Mutational analysis of a nanobody designed against an Hpt domain

The target was an Hpt (histidine phosphotransfer) domain-containing protein from the Bacteroidota/Chlorobiota group. Its binding site lay on helices and combined aliphatic and aromatic side chains with polar and acidic ones. All structures and effects on binding described here were computed, not measured.

Target sequence: MSNPSSIPYRLPDTLPTDPVLADLLPLFTQQWLSDLHDAHSLFVTKSDPEALYRLGHTIKGSFAQFGFTHLAPLGKDIMECSKSGDWEGAQVLLKHLEDLLGELQKRL

Starting nanobody sequence: QVQLVESGGALVQPGGSLRLSCAASGFVLLIADLRWYRQAPGKEREWVAGMSSDTGATSYEDSVKGRFTISRDDARNTVYLQMNSLKPEDTAVYYCNVEFLREYWGQGTQVTVSS

The two are predicted to dock like this:
């Protein structure tokens, strides 16, 4: 896969300590796992590149707000996949994100 | 299941103030694009205010700029619209709108500005 970023995608060693973010983290994680399962339909149709772009943008913004600095670039890379029509690359990135969120959920 | 519940709509005098609330359940508002819309009788629904998910930047329709303020309380998972210097033309049903991967709407709360 062509990777526009050299930064590895990984969970932070420590979870957010801000009480508000910590309280929201379980719902945030559950919400993303559910939404990523729904997002797989984009790859069956491959007909809605704007939806793929919005998905990448939402990933970038939401993980940045939670301070997951090594996950926000994954959203940027999905936005680039949308621009280039690289549906297979986007699917690989989303699977990786799902795996990382599964790991995060176990820590919660 | 996602639910958005608006509250705070009331009858007020011109020049008055109201604060509308939109409480979310089953959804984390922090990560979404947040908007307020309004619909006056016989008119199309129009955008009023927004808050961007990626920067938190706020924006406003020209006729409410300087009078209305959108804000978010992450601890309460609630978005607000503070409305000051209310005018009769602000009379409308106000709707909360959030967009993450999908767009969600509340049921609306009635604001009436009349003497």

Residues were numbered sequentially along each chain, without an antibody numbering scheme. Every mutation was made in the nanobody, and each trial was compared with the template, the best design up to that point.

The first trial introduced G26R in CDR1, where glycine had only grazed the target's Leu27. In silico, affinity improved over the starting design, and the variant became the template. The arginine lightly touched target Leu27 and Gln31, while nanobody Phe100 traded its contact with target Asp35 for one with Ser62. These modest changes offered no clear explanation.

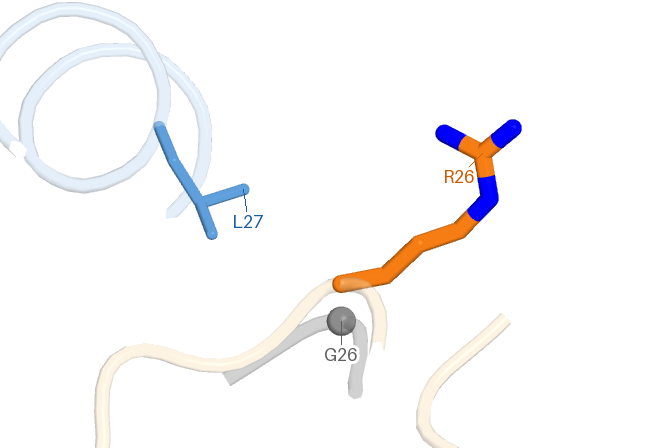
G26R beside target Leu27, with the old side chain in gray, the new one in orange and target residues in blue. In every panel, a dashed line is a polar contact in that particular model; a bond that most other predictions lack is treated as absent in the text.

The next trial, I31Y, replaced a CDR1 isoleucine that packed against the target's Phe28, Ser62 and Phe66. The predicted effect on binding was strongly detrimental. No reliable pose emerged, but tyrosine was plausibly too bulky for the space beside the two phenylalanines.

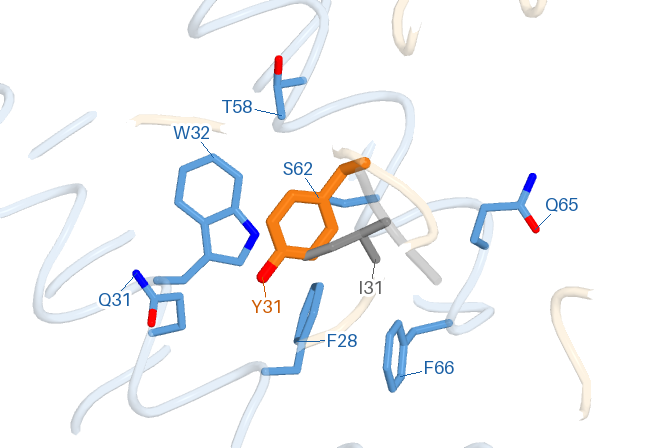
I31Y with target Phe28, Ser62, Phe66 and their neighbors.

In CDR3, L101V shortened a leucine that lay against target Trp32, Asp35, Leu55 and Thr58. The swap was expected to leave the nanobody about as good a binder, and the template was retained. Valine still reached Trp32 and Asp35, suggesting that the contacts with Leu55 and Thr58 were dispensable.

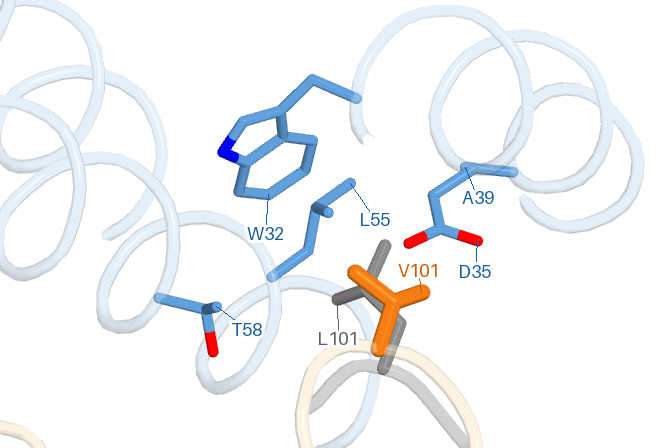
L101V with target Trp32, Asp35, Leu55 and Thr58.

V28P altered a CDR1 valine that packed on target Leu27 and Phe28 and hydrogen-bonded through its backbone to Gln31. Set against the template, the variant's modelled binding was inferior. Its placement was uncertain, although proline, which constrains the backbone and lacks an amide hydrogen, may have disturbed the local loop geometry.

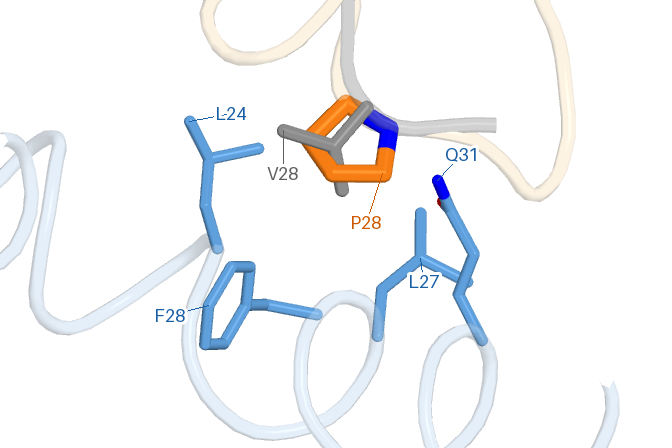
V28P, laid onto the earlier design's pose, with target Leu24, Leu27, Phe28 and Gln31.

I31H and D54Y were tested together. Nanobody Ile31 had rested on target Phe28, Ser62 and Phe66, whereas Asp54 in CDR2 had only brushed target His57. The net prediction was much poorer binding. The complex could not be modelled with confidence; a polar ring at position 31 may have fitted badly, but the two effects were inseparable.

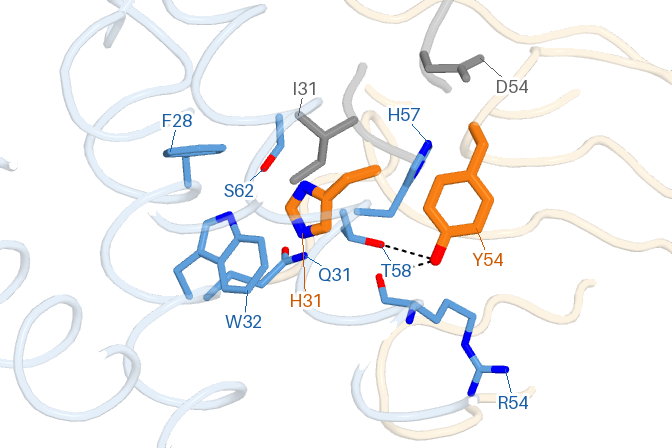
I31H and D54Y with target Phe28, His57, Ser62 and surrounding residues.

Another pair, I31M and L101M, replaced the isoleucine facing target Phe28, Ser62 and Phe66 and the leucine facing Trp32, Asp35, Leu55 and Thr58. Computed affinity declined relative to the template. Nanobody Met31 gained target Gln31 and Trp32 but lost Phe66, and Met101 left Trp32 and Thr58 while reaching Ala39. The flexible chains appeared to rearrange the packing, at a cost that a new hydrogen bond from nanobody Arg72 to target Gln65 did not offset.

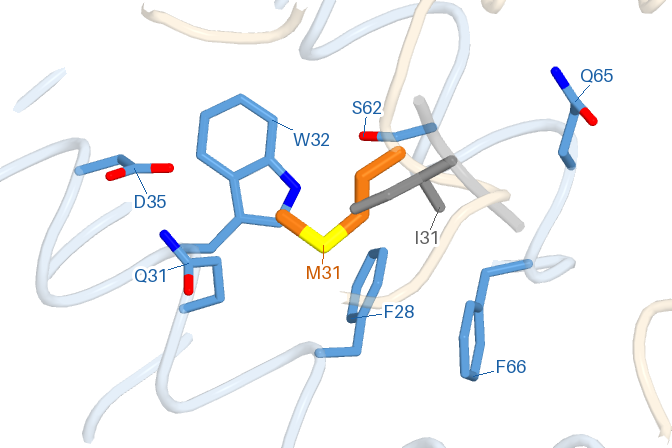
I31M with target Phe28, Gln31, Trp32, Ser62 and Phe66.

S52P, at a CDR2 serine with no lasting target contact, was combined with L101I, at the leucine against target Trp32, Asp35, Leu55 and Thr58. Their joint effect on predicted binding was neutral, and neither was kept. The proline also stayed clear of the target, and isoleucine lost only Leu55, consistent with tolerance for branched aliphatic residues at position 101.

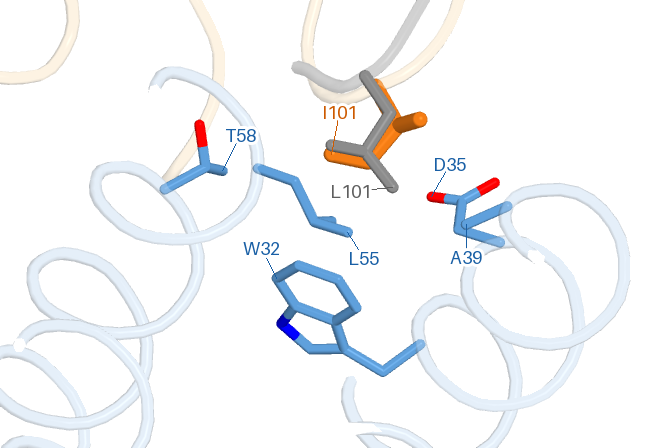
L101I with target Trp32, Asp35, Leu55 and Thr58.

I31N placed an amide where isoleucine had met target Phe28, Ser62 and Phe66. The exchange was predicted to make the nanobody a weaker binder. No dependable pose was obtained. Because asparagine is close to isoleucine in size, its polarity was the likelier problem in these aromatic surroundings.

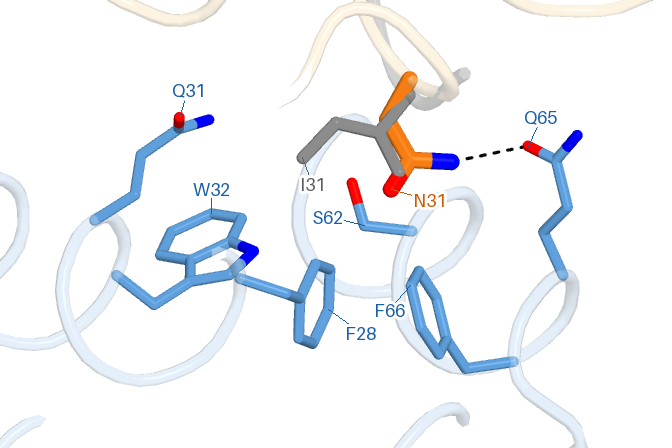
I31N with target Phe28, Ser62, Phe66 and nearby residues.

R102H removed a CDR3 arginine that formed salt bridges with target Asp35 and Asp38. Against the template, the variant's computed binding proved superior, and it was carried forward. Histidine made only glancing contact with Asp35, so the contacts did not explain the gain. Exposed salt bridges can contribute little once the costs of desolvating and ordering the side chains are paid, which may have applied here.

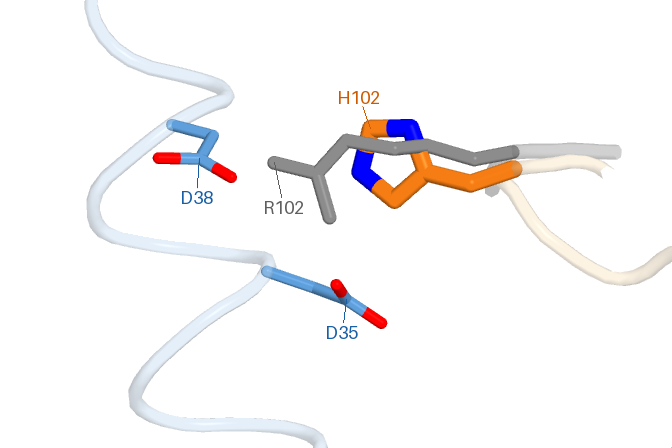
R102H with target Asp35 and Asp38.

L101F introduced an aromatic ring in place of the leucine on target Trp32, Asp35, Leu55 and Thr58. The result was far poorer predicted binding. Phenylalanine lay instead against target Asp38, Ala39 and Leu42, and nanobody Val28 and Ile31 both lost target Phe66. The ring probably could not fit the leucine's place and shifted the nanobody, despite a hydrogen bond gained between its Asp54 and target His57.

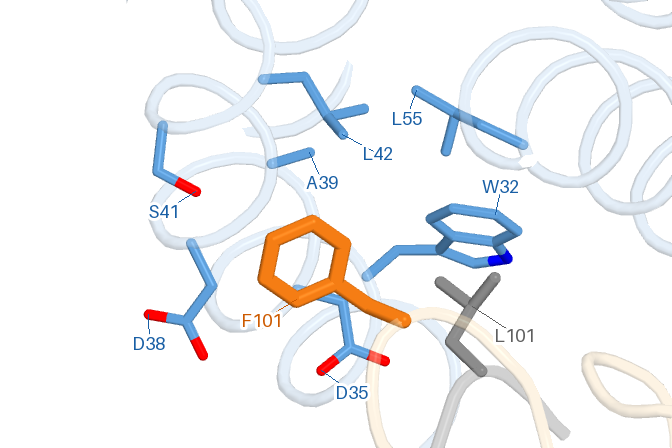
L101F with target Trp32, Asp35, Asp38, Ala39, Leu42 and Leu55.

L30M and I31V changed adjacent CDR1 residues. The leucine had packed on target Leu24 and Gln65, with a backbone hydrogen bond to the latter, and the isoleucine on Phe28, Ser62 and Phe66. Modelled affinity rose above that of the template, and both mutations were adopted. Methionine kept the leucine's contacts and added target Leu21 and Phe66, while valine preserved the isoleucine's, although nanobody Val28 lost Phe66. The longer hydrophobic reach was a plausible cause, but neither mutation was tested alone.

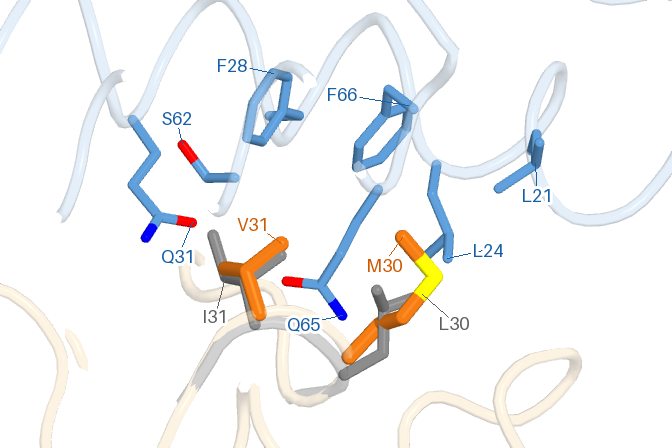
L30M and I31V with target Leu21, Leu24, Phe28, Ser62, Gln65 and Phe66.

F27Y added a hydroxyl to a CDR1 ring resting on target Gln31, and the accompanying V31I enlarged the valine on Phe28, Ser62 and Phe66. The computed effect on binding was severely detrimental. The variant had no trustworthy pose. Isoleucine had served in earlier templates, which cast suspicion on the tyrosine, although crowding beside nanobody Met30 was also possible.

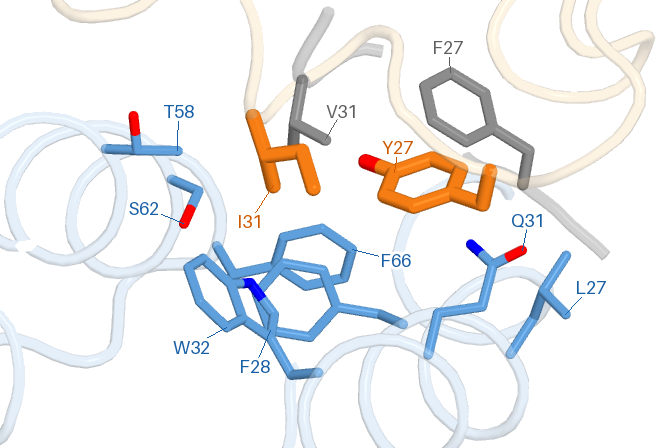
F27Y and V31I with target Leu27, Phe28, Gln31, Ser62 and Phe66.

H102Q replaced the histidine that lightly touched target Asp35. With glutamine, the nanobody was expected to bind about equally well, so the template stood. The new residue made no persistent contact, implying that position 102 supplied little direct binding.

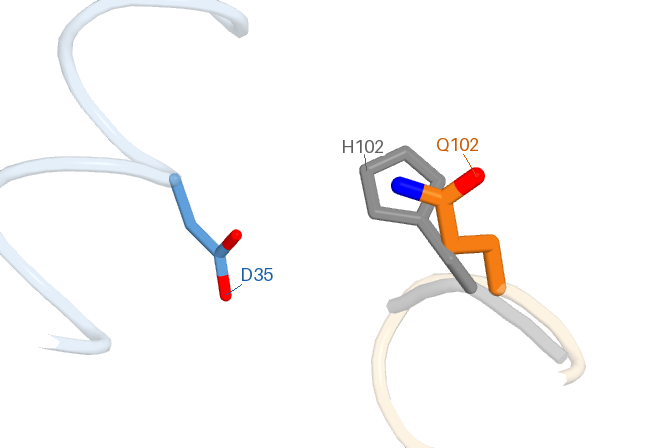
H102Q beside target Asp35.

L29V, at a CDR1 leucine without steady target contact, was paired with L101V, at the leucine on target Trp32, Asp35, Leu55 and Thr58. Compared with the template, predicted binding was superior, and the pair was carried forward. Nanobody Val29 remained off the target, and Val101 retained Trp32 and Asp35. Nanobody His102 gained a hydrogen bond to target Asp38, while Phe27 lost its packing on target Gln31. Since L101V alone had been neutral in an earlier template, Val29 may have acted through loop shape, but this was not isolated.

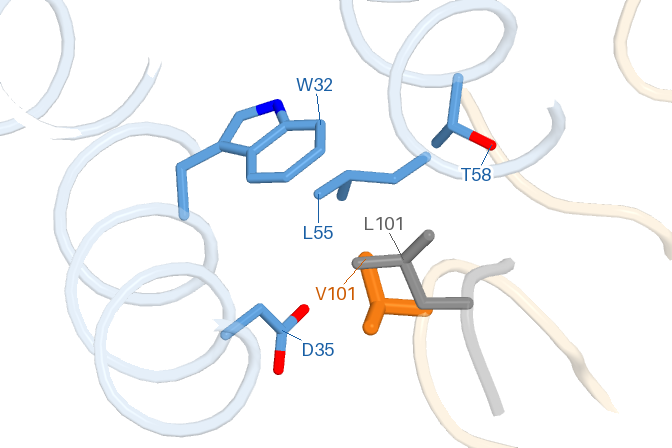
L101V with target Trp32, Asp35, Leu55 and Thr58.

V28A trimmed the valine that packed on target Leu24, Leu27 and Phe28 and made a backbone hydrogen bond to Gln31. The prediction was for much poorer binding. No pose could be assigned with confidence, but a single methyl group was presumably too small to cover this hydrophobic patch.

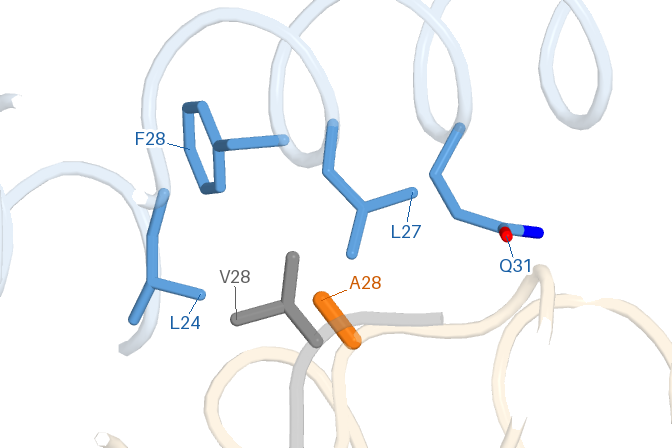
V28A with target Leu24, Leu27, Phe28 and Gln31.

V31T and V101L altered the valine on target Phe28, Ser62 and Phe66 and the valine on Trp32 and Asp35. In silico, affinity fell below that of the template. Leucine recovered target Leu55 and Thr58, but threonine touched Ser62 and Gln65 and neither phenylalanine, and nanobody Val28 lost target Leu24. As leucine and valine had earlier been interchangeable at position 101, the threonine hydroxyl was the more probable liability.

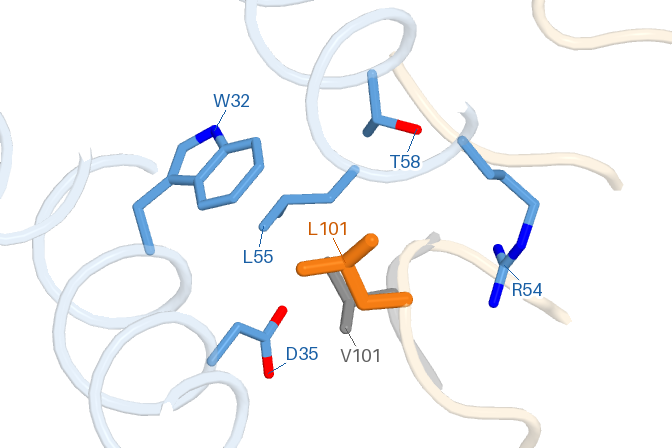
V101L with target Trp32, Asp35, Leu55 and Thr58.

V28N put a polar side chain where valine had covered target Leu24, Leu27 and Phe28, with its backbone bonded to Gln31. The effect on modelled binding was strongly detrimental. Asparagine preserved the hydrogen bond and the Leu27 contact but lost Leu24 and Phe28. The backbone interaction thus seemed insufficient without well-fitted nonpolar packing.

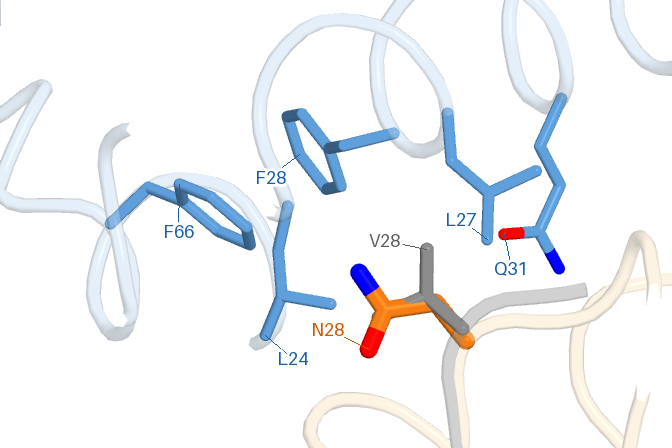
V28N with target Leu24, Leu27, Phe28 and Gln31.

F100A removed the CDR3 ring that packed on target Gln31, Trp32, Thr58 and Ser62, while V101I extended the valine on Trp32 and Asp35. Together they were predicted to leave a much weaker binder. Alanine only skimmed Gln31 and Thr58, whereas isoleucine added Leu55 and Thr58. Nanobody Val28 also lost target Leu24, and Val31 lost Phe66. Isoleucine had previously been tolerated at position 101, so the missing ring was the likelier cause.

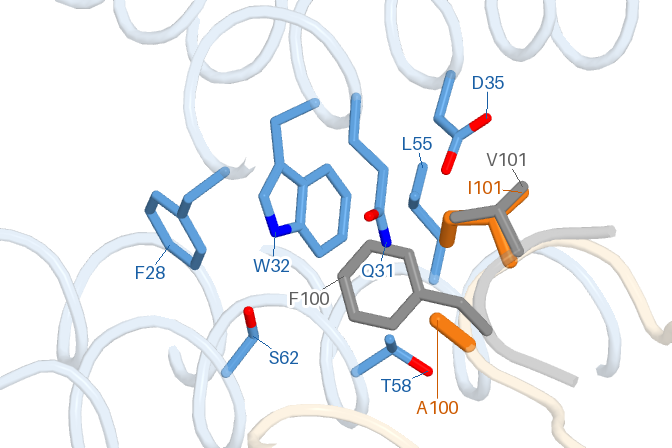
F100A and V101I with target Gln31, Trp32, Asp35, Leu55, Thr58 and Ser62.

R26Y replaced the arginine grazing target Leu27 and Gln30, and M30T the methionine that packed on Leu21 and Phe66 and bonded through its backbone to Gln65. Set against the template, computed binding was markedly inferior. Tyrosine merely brushed Leu27, and threonine made only faint contact with Leu24 and Gln65, although nanobody Asp54 gained a hydrogen bond to target His57. Losing the methionine's packing and backbone bond offered a reasonable explanation, but R26Y may also have contributed.

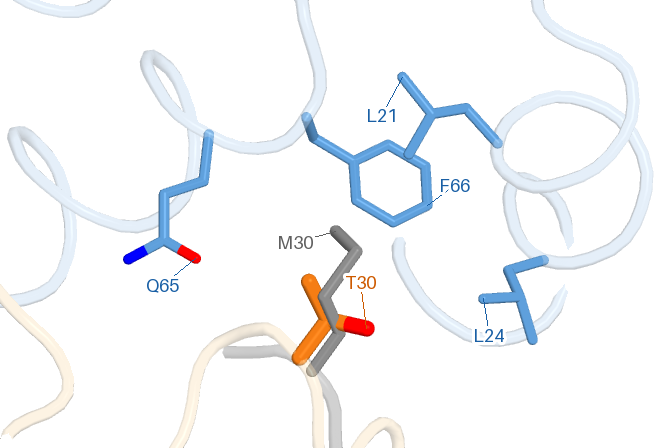
M30T with target Leu21, Leu24, Gln65 and Phe66.

The best design overall carried G26R, L29V, L30M, I31V, L101V and R102H. It was predicted to bind far better than the starting nanobody, with a confidently modelled interface.

Final sequence: QVQLVESGGALVQPGGSLRLSCAASRFVVMVADLRWYRQAPGKEREWVAGMSSDTGATSYEDSVKGRFTISRDDARNTVYLQMNSLKPEDTAVYYCNVEFVHEYWGQGTQVTVSS

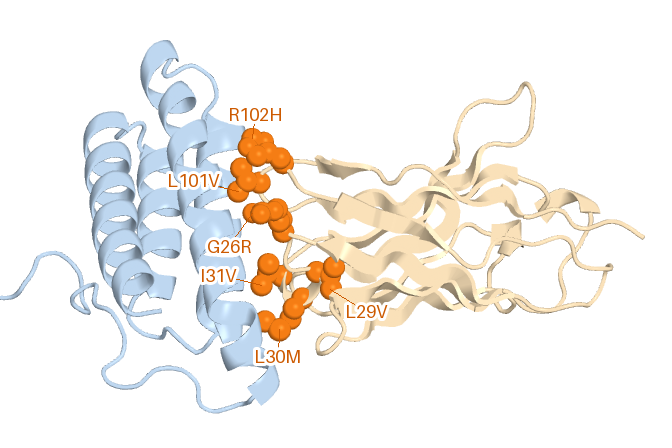
The final complex, with the target in pale blue, the nanobody in pale orange and side chains that differ from the start as orange spheres.

The predictions favored closely fitted hydrophobic side chains in CDR1 and CDR3. Nanobody position 28 was best served by valine against target Leu24, Leu27 and Phe28, with a backbone hydrogen bond to Gln31. Position 30 suited a long nonpolar residue, with methionine reaching target Leu21 and Phe66 and its backbone bonding to Gln65. Position 31 called for valine or isoleucine against target Phe28, Ser62 and Phe66. In CDR3, position 100 appeared to need its phenylalanine ring on target Gln31, Trp32, Thr58 and Ser62, and position 101 accepted valine, leucine or isoleucine beside Trp32 and Asp35.

At the margins, the predictions preferred arginine to glycine at nanobody position 26, and histidine to arginine at 102, where glutamine did about as well and salt bridges to the target's aspartates seemed unnecessary. They argued against alanine, proline or asparagine at 28, bulky or polar residues at 31, and phenylalanine at 101. On the less direct evidence of paired mutations, tyrosine at 27, threonine at 30 and alanine at 100 were also best avoided.